Mutation notes on a minibinder for the 8-oxo-dGTP diphosphatase from Glomerellales

The most distinctive residue of this site is an arginine on an exposed strand of the target. With three lysines nearby it makes one end of the site strongly basic, while the rest of the surface mixes acidic side chains with small and greasy ones. The target is 8-oxo-dGTP diphosphatase, from a family of enzymes known for clearing oxidized nucleotides. The structures below were modelled, and nobody has measured affinity for any of these designs, so every statement about better or worse binding is a computed forecast.

Target sequence: MEFLTMSKLEVQNRTNAGADKSDHASIDKITVGAAIIRNTDGCNEILLLKRNADEAYYPNVFEIPGGKVDAQDTCIRDAIVREVVEETGLQVSAITAALPPMRYTTRKTTRDAAGTEVVIERQALQLSYIVSIDPEQGMNFIVNKNEHSMGRWVGLESLQGVDMTDEMRRIVLVALRTT

Starting minibinder, 94 residues: DDDDDEVFELIVPDDDDDDDRFRVYIRTPNPIMRFFLRLFMERMHNSGRGNHITAEEYELLQEFQREFSEFLRDDGDDSEGAEELIRFFLRRLR

Predicted structure:
């Protein structure tokens, strides 16, 4: 909850100061995630969005709504609200719990005719939260097809059949069990 | 050879947002490319920025890589041509 009022730069500075005292690499970017949970007949379900097939990383993989914190976002809270509206049309009314932060690395490797290998790497920190939606709006989402190909509500029993990274699966499990 | 294990690390701005960056790691078995990268890195370190380069400098590095790949296909045994190519690109660095 502490990070919600911080800017991207403030979070990076807080996090990178700790990395200098350990073997962890410095963070290159901050992303946010929003766990949106509905209850249907006593069963909790989380909203997952499927990444487009043309994505450079993790095409067709499911994830919670979210994205990169931009320089124009005043704070982490603003980034969460913006991403949820942009990707789902849903209006966040509150941010109710922090989920475990997730560090991840993306890598892309190319090799040319001279045998020169180039690896492009990003060290990212994702800050994820359980959020509530304006109760007058209800839970009818609209998928922004520029961002994702589809969305679905997924409960704990069907989660095993959903294609997602191990890190994302961990966050989703925590979110479903916390609620 | 031990030189084949040398890794060149660069830190590059990632789009128009000055806060975002990505890391580039380069390895090469080609001694001419390795020589260029050593000179490139030396110039970056002498500028006081360490291994942080501009987007324009990264574009120049990518252009050298493309031109060198074409050079190898067309004129691979021309050592004077390789030296001229290296000098051309190093002059464009500040």
């Amino acid at each position: 909850m502490e990070f919600l009022t911080m800017s991207k730069l403030e979070v990076q500075n807080r996090t990178n100061a700790g990395a200098d005292k350990s073997d962890h690499a410095s963070i290159d970017k901050i992303t946010v995630g929003a766990a949106i949970i509905r209850n249907t007949d006593g069963c909790n379900e989380i909203l997952l969005l499927k990444r487009n097939a043309d994505e450079a990383y993790y095409p067709n993989v499911f994830e919670i709504p979210g994205g990169k914190v931009d320089a124009q976002d005043t704070c982490i809270r603003d980034a969460i609200v913006r991403e949820v509206v942009e990707e789902t049309g849903l209006q966040v009314s509150a941010i109710t719990a922090a989920l475990p932060p997730m560090r991840y690395t993306t890598r892309k490797t190319t090799r040319d005719a001279a045998g020169t290998e180039v690896v492009i790497e990003r060290q990212a920190l994702q800050l994820s939260y359980i959020v509530s939606i304006d109760p007058e709006q209800g839970m009818n989402f609209i998928v922004n097809k520029n961002e994702h190909s589809m969305g679905r509500w997924v409960g704990l029993e069907s989660l095993q059949g959903v294609d997602m990274t191990d890190e994302m699966r961990r966050i989703v499990l925590v979110a479903l069990r916390t609620t | 050879d031990d030189d084949d294990d040398e890794v060149f690390e660069l830190i590059v701005p990632d789009d128009d947002d000055d806060d975002d960056r990505f890391r580039v790691y380069i390895r090469t078995p080609n001694p001419i490319m390795r020589f260029f990268l050593r000179l490139f890195m030396e110039r970056m370190h002498n500028s006081g920025r360490g291994n942080h380069i501009t987007a324009e400098e990264y574009e120049l590095l990518q252009e050298f890589q493309r031109e060198f790949s074409e050079f190898l296909r067309d004129d691979g045994d021309d050592s004077e041509g390789a030296e001229e190519l290296i000098r051309f690109f190093l002059r464009r660095l500040r």

The arginine is the target's Arg122, and the lysines are Lys8, Lys29 and Lys68. In the starting model, the binder's acidic loop faced them: Asp14 formed a salt bridge with Arg122, Asp17 with Lys8, and Asp20 with both Lys8 and Lys68. Next came a binder strand, residues 21 to 27, paired through its backbone with the target strand containing Glu117, Val119 and Glu121. Binder Arg21 and Arg23 both formed salt bridges with the target's Asp28. Finally, a binder helix placed Gln65, Phe68, Ser69 and Leu72 against the target's Asp112 and Ala114. This design was the first incumbent.

The first mutant carried Asp14→Lys/Ile26→Leu, and it was predicted to be deleterious. Asp14, in the loop, had paired with Arg122; Lys14 instead put a positive charge near Arg122 and Lys68, where repulsion probably hurt. On the strand, Leu26 still rested against Val118, as Ile26 had. The incumbent stayed.

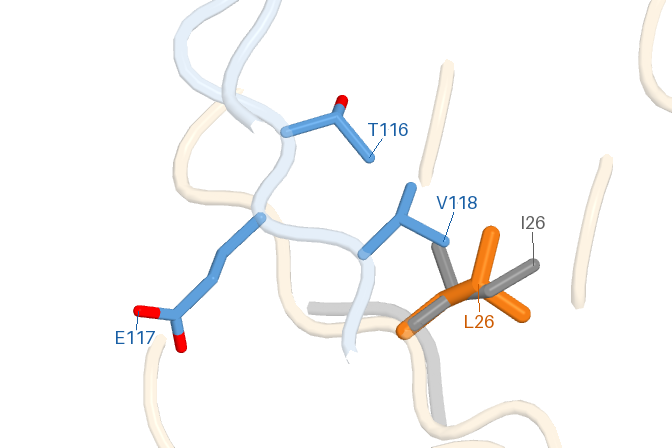
Close-up of Ile26→Leu, with the old side chain gray, the new one orange, and the target's Thr116, Glu117 and Val118 blue. The close-ups each come from a single predicted structure, whose polar contacts are dashed; a bond that most other predictions lack is treated as absent in the text.

Next came Gln65→Met/Ser69→Pro, both on the helix facing Asp112. The pair was predicted to be neutral, so the incumbent was kept. Gln65 and Ser69 had each hydrogen-bonded to Asp112. Met65 made only slight contact there, and Pro69 made none that lasted. Losing both bonds at no predicted cost suggests that they contributed little.

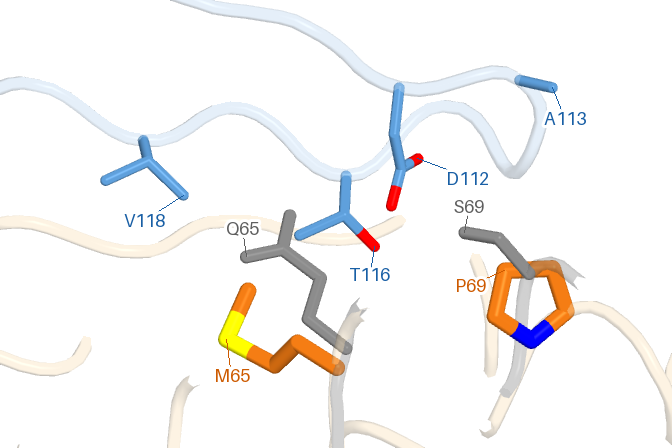
Close-up of Gln65→Met and Ser69→Pro near the target's Asp112, Ala113, Thr116 and Val118.

The mutant Ile26→Lys/Pro29→His was computed to be unfavorable against the same incumbent. Ile26 had sat against Val118. Lys26 turned to a salt bridge with Asp112 and contact with Thr116, while His29 lost the touch on Gly115 that Pro29 had made from the loop after the strand. A charged lysine is probably a poor partner for greasy Val118, and the new salt bridge did not make up the difference. The incumbent stood.

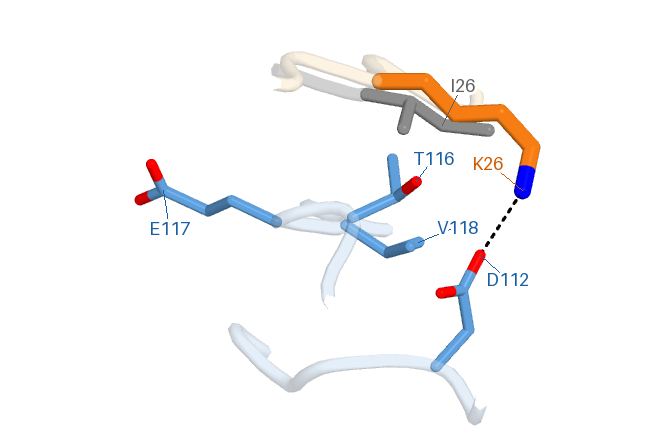
Close-up of Ile26→Lys with the target's Asp112, Thr116, Glu117 and Val118.

With Asp17→Glu/Tyr25→Asp, the complex was predicted to be destabilized, and the mutant was dropped. Glu17, in the loop, lost the salt bridge that Asp17 had made with Lys8. At mid-strand, Asp25 kept the backbone hydrogen bond with Val119, but where Tyr25 had lain against Glu121 there was now a second negative charge. Repulsion there is a likely part of the cost, though the pair cannot be separated.

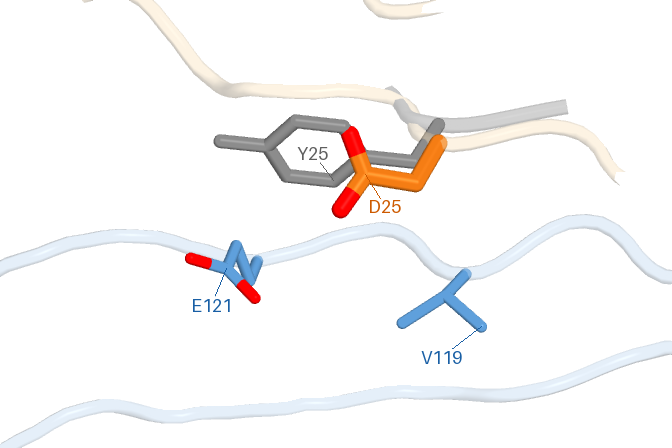
Close-up of Tyr25→Asp beside the target's Val119 and Glu121.

Asp14→Leu/Ile26→Leu followed, and it too was predicted to be deleterious, leaving the incumbent in place. Leu14 only grazed Lys68 and Arg122, with no charge to offer in place of the salt bridge Asp14 had made with Arg122. That loss is the likelier reason, since Leu26 held on to Val118. Asp20 picked up a salt bridge with Arg122 in this model, evidently without full compensation.

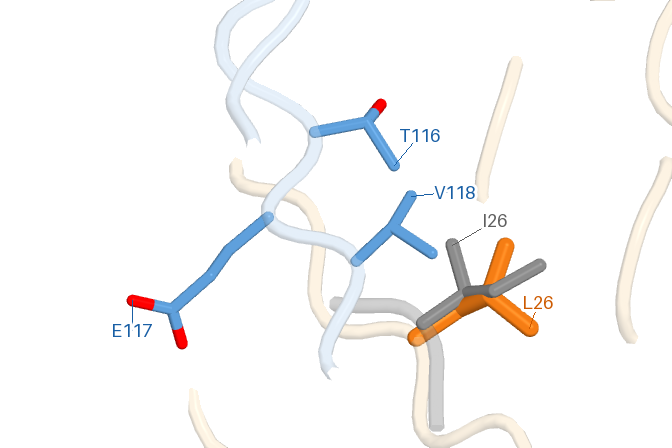
Close-up of Ile26→Leu, from the mutant that also carried Asp14→Leu, with the target's Thr116, Glu117 and Val118.

The mutations Asp20→Ala/Gln65→Arg were predicted to destabilize the complex, so the incumbent remained. Asp20, at the end of the loop, had bridged Lys8 and Lys68; Ala20 left both without that partner and made only a faint contact with Asp28. On the helix, Arg65 gained a salt bridge with Asp112 and contact with Val118. The missing acid at position 20 is the more plausible culprit, because the new contacts at 65 look good on paper.

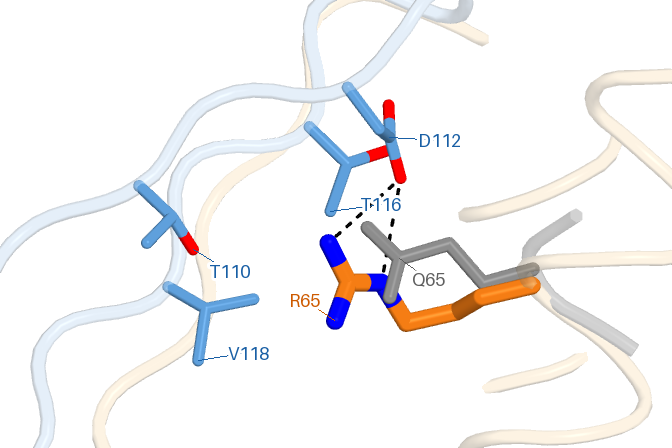
Close-up of Gln65→Arg with the target's Thr110, Asp112, Thr116 and Val118.

Ser69→Val/Phe88→Tyr was predicted to be neutral, and the incumbent was kept. Val69 could not hydrogen-bond to Asp112 through its side chain as Ser69 had, but it rested against the same residue. Position 88, on the last helix, touched nothing on the target before or after. The result again suggests that the bond from position 69 is dispensable.

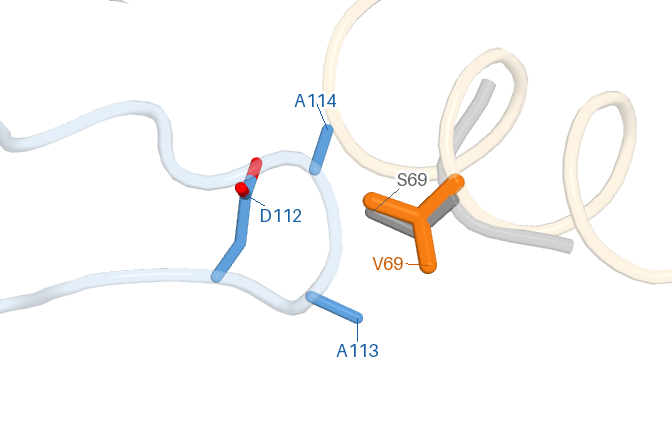
Close-up of Ser69→Val with the target's Asp112, Ala113 and Ala114.

The mutant Leu10→Phe/Asp14→Glu was predicted to be beneficial and became the new incumbent. Glu14 kept the salt bridge with Arg122, as expected from an unchanged charge. Position 10, on the binder's first strand, had no lasting target contact with either side chain. The contacts therefore do not show which mutation helped. In the new model Asp18 bridged Lys8 and Lys68, and Asp17 was left with a slight touch on Ala71.

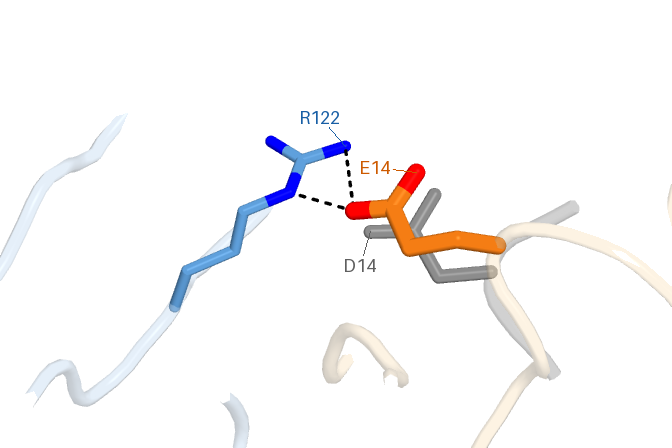
Close-up of Asp14→Glu with the target's Arg122.

On this new incumbent, Asp17→Glu/Asp20→Glu was computed to be unfavorable and was not carried forward. Glu17 lost even the slight touch on Ala71. Glu20 kept its salt bridge with Lys68 but lost the one with Lys8, along with contact with Lys29. The charge was unchanged, so the longer side chain probably fits less well between the two lysines.

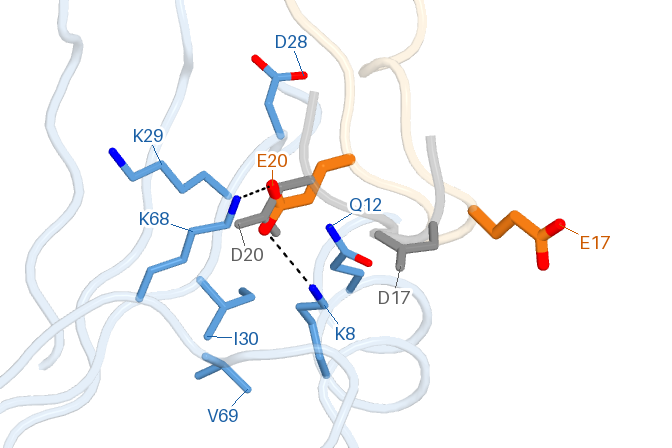
Close-up of Asp17→Glu and Asp20→Glu around the target's Lys8, Gln12, Asp28, Lys29, Ile30, Lys68 and Val69.

Asp17→Ile/Val24→Pro was predicted to be strongly deleterious. The model did not place this mutant reliably on the target, so no contacts can be read from it. In the incumbent, Asp17 and Val24 made only light contacts, the latter with Val118, Val119 and Ile120. Proline has no backbone N–H to give to strand pairing, so Pro24 may have disturbed the binder's strand, but Ile17 cannot be ruled out. The incumbent held.

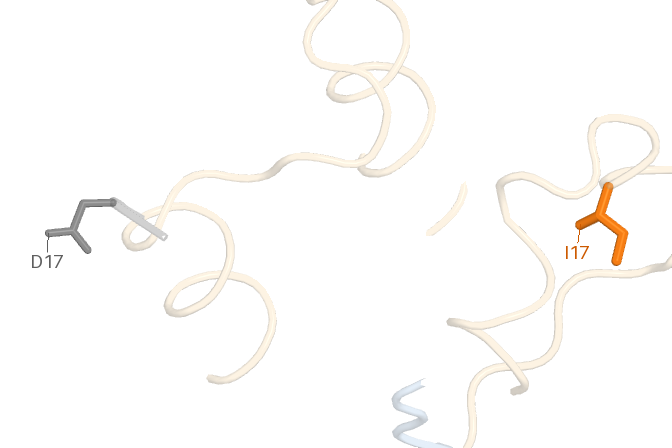
Asp17→Ile, with the mutant laid onto the earlier design's pose and no target residue close enough to be drawn.

Met33→Ala/Ser69→Asn was predicted to be neutral, so nothing changed hands. Met33, on the first helix, had only brushed Thr116, and Ala33 gave that up. Asn69 still hydrogen-bonded to Asp112 and also rested against it, as suits another polar side chain. Gln65 lost its own contacts with Asp112 in this model, again with no predicted penalty.

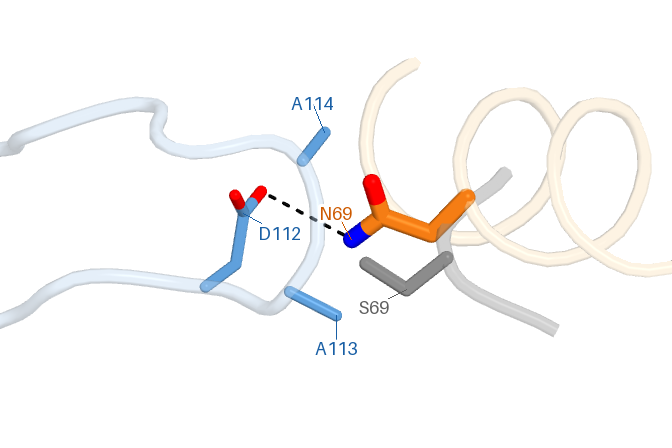
Close-up of Ser69→Asn with the target's Asp112, Ala113 and Ala114.

For Glu14→Leu/Ile26→Leu, the prediction was strongly destabilizing, and the incumbent was retained. Glu14 had paired with Arg122, whereas Leu14 merely skimmed it. Leu26 kept its place on Val118, so the lost charge at position 14 is again the more likely reason, although the two mutations came together.

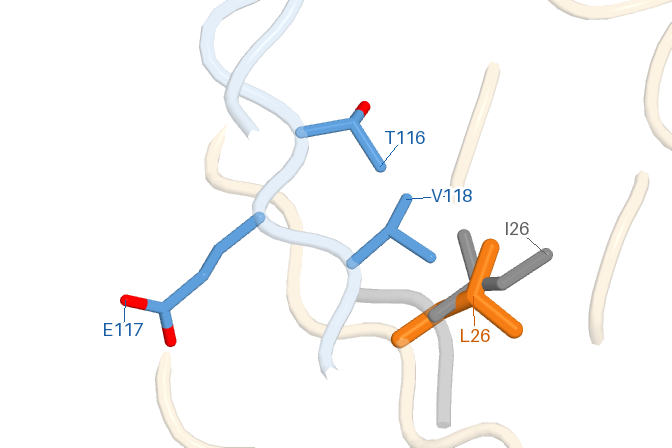
Close-up of Ile26→Leu, from the mutant that also carried Glu14→Leu, with the target's Thr116, Glu117 and Val118.

Arg21→Lys/Ile26→Met was predicted to be neutral and was set aside. Lys21, at the start of the binder's strand, preserved both the salt bridge and the backbone pairing with Asp28, and its side chain reached the backbone of Ile27. Met26 covered Val118 as Ile26 had. Keeping the positive charge at 21 and a greasy side chain at 26 probably explains the tie.

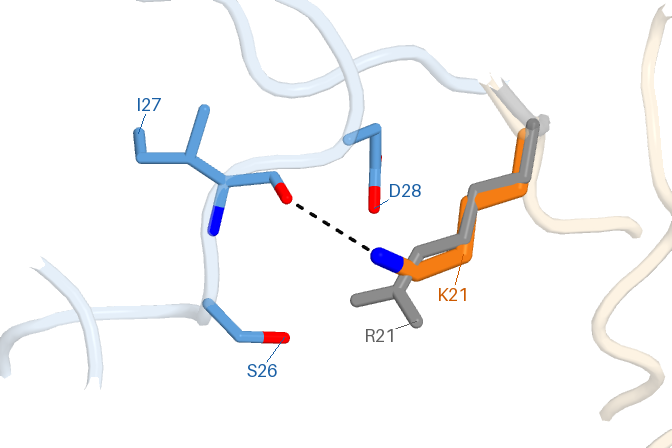
Close-up of Arg21→Lys with the target's Ser26, Ile27 and Asp28.

The pair Phe22→Val/Thr28→Leu was computed to be unfavorable, and the incumbent stayed. Val22, on the strand, still touched Ile120 and Arg122, though it is smaller than Phe22. Leu28, in the loop beyond, still touched Thr116 but lost the hydrogen bond that Thr28 had made, which a leucine side chain cannot form. That loss may have contributed; the contacts do not divide the blame.

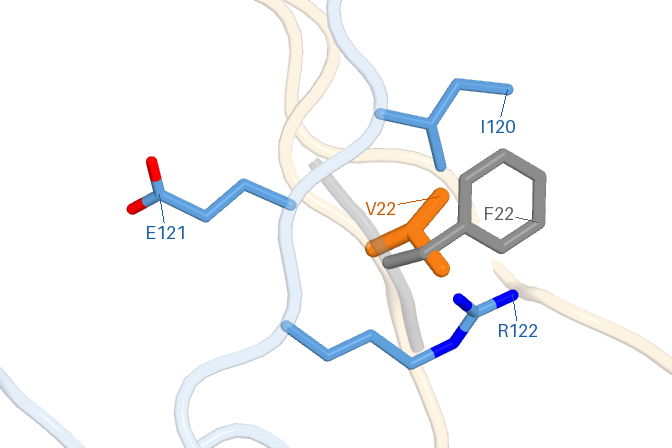
Close-up of Phe22→Val with the target's Ile120, Glu121 and Arg122.

Asp18→Val/Arg23→Leu was predicted to be deleterious and went no further. Leu23 kept the backbone pairing with Glu121 but lost the salt bridge with Asp28 and the side-chain hydrogen bond to the backbone of Ser26. Val18 lost the salt bridges with Lys8 and Lys68, but Asp17 and Asp16 took over those lysines, respectively. The uncharged side chain at 23 is therefore the likelier problem.

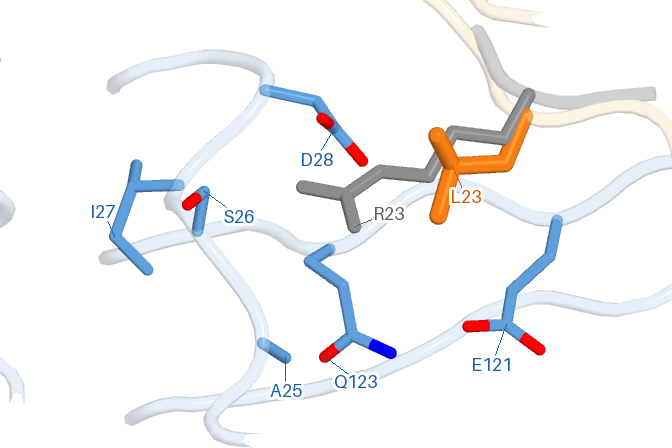
Close-up of Arg23→Leu with the target's Ala25, Ser26, Ile27, Asp28, Glu121 and Gln123.

Asp20→Leu/Tyr25→Ile was predicted to destabilize the complex, and the incumbent was kept. Leu20 touched Lys8, Gln12, Asp28 and Lys29 and gained a backbone hydrogen bond with Asp28, yet it had no charge for the lysines that Asp20 had bridged. That is the probable weakness. Ile25 kept the backbone bond with Val119 and contact with Glu121, but lost Tyr25's side-chain contact with Val119.

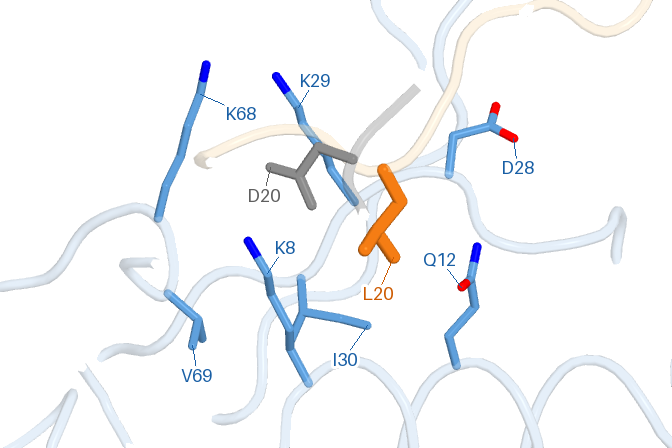
Close-up of Asp20→Leu around the target's Lys8, Gln12, Asp28, Lys29, Ile30, Lys68 and Val69.

Asp15→Glu/Asp18→Glu was predicted to be beneficial and replaced the incumbent. Position 15 had no lasting target contact before or after. Glu18 let go of Lys8 and Lys68, while Asp17 took up Lys8 and the backbone of Ala71, and Asp16 took up Lys68. The same handover appeared in the losing Asp18→Val mutant, so it cannot by itself explain the gain.

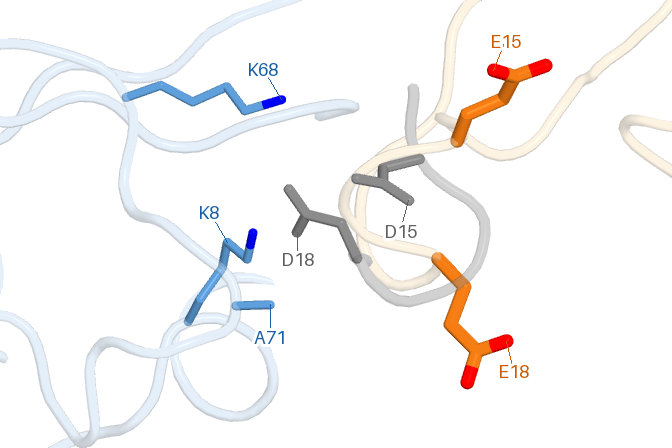
Close-up of Asp15→Glu and Asp18→Glu with the target's Lys8, Lys68 and Ala71.

That mutant was the best design overall, predicted to bind better than the start. It differs by Leu10→Phe, Asp14→Glu, Asp15→Glu and Asp18→Glu.

Final design: DDDDDEVFEFIVPEEDDEDDRFRVYIRTPNPIMRFFLRLFMERMHNSGRGNHITAEEYELLQEFQREFSEFLRDDGDDSEGAEELIRFFLRRLR

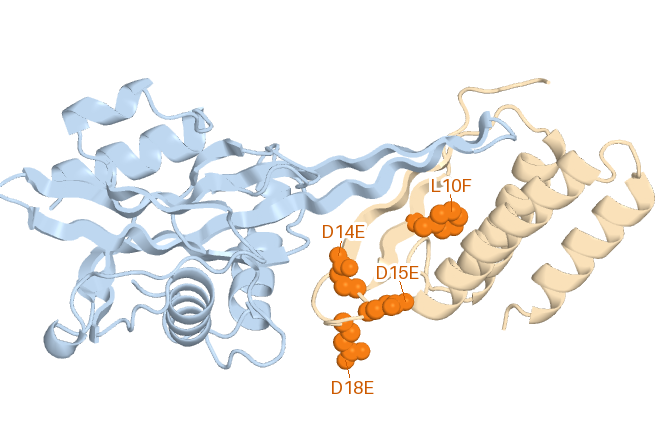
The whole final complex, with the target pale blue, the binder pale orange, and the side chains that differ from the start shown as orange spheres.

What the predictions favor, then, is an acidic loop against the target's basic patch. Position 14 wants an acid for Arg122: glutamate came with a gain, while lysine and leucine came with losses, though always beside Ile26→Leu. Position 20 favors aspartate for Lys8 and Lys68, since alanine, glutamate and leucine all appeared in losing pairs. Aspartate also looks the safer choice at 17, while 18 accepted glutamate.

On the strand, positions 21 and 23 face Asp28. Lysine served as well as arginine at 21, and losing the charge at 23 probably hurt. Position 25 favors tyrosine over aspartate or isoleucine, with an acid beside Glu121 a particular risk. Position 26 needs a greasy side chain for Val118; isoleucine and methionine look suitable, lysine does not, and leucine remains unsettled because its partner mutation always removed the acid at 14. Phe22 and Thr28 are best left alone until they are tested separately.

The helix facing Asp112 is more forgiving: serine, proline, valine and asparagine at 69 all appeared in neutral mutants, as did methionine at 65. The things to avoid are positive or greasy side chains facing Arg122, loss of the acid at 20, and, more tentatively, proline within the pairing strand.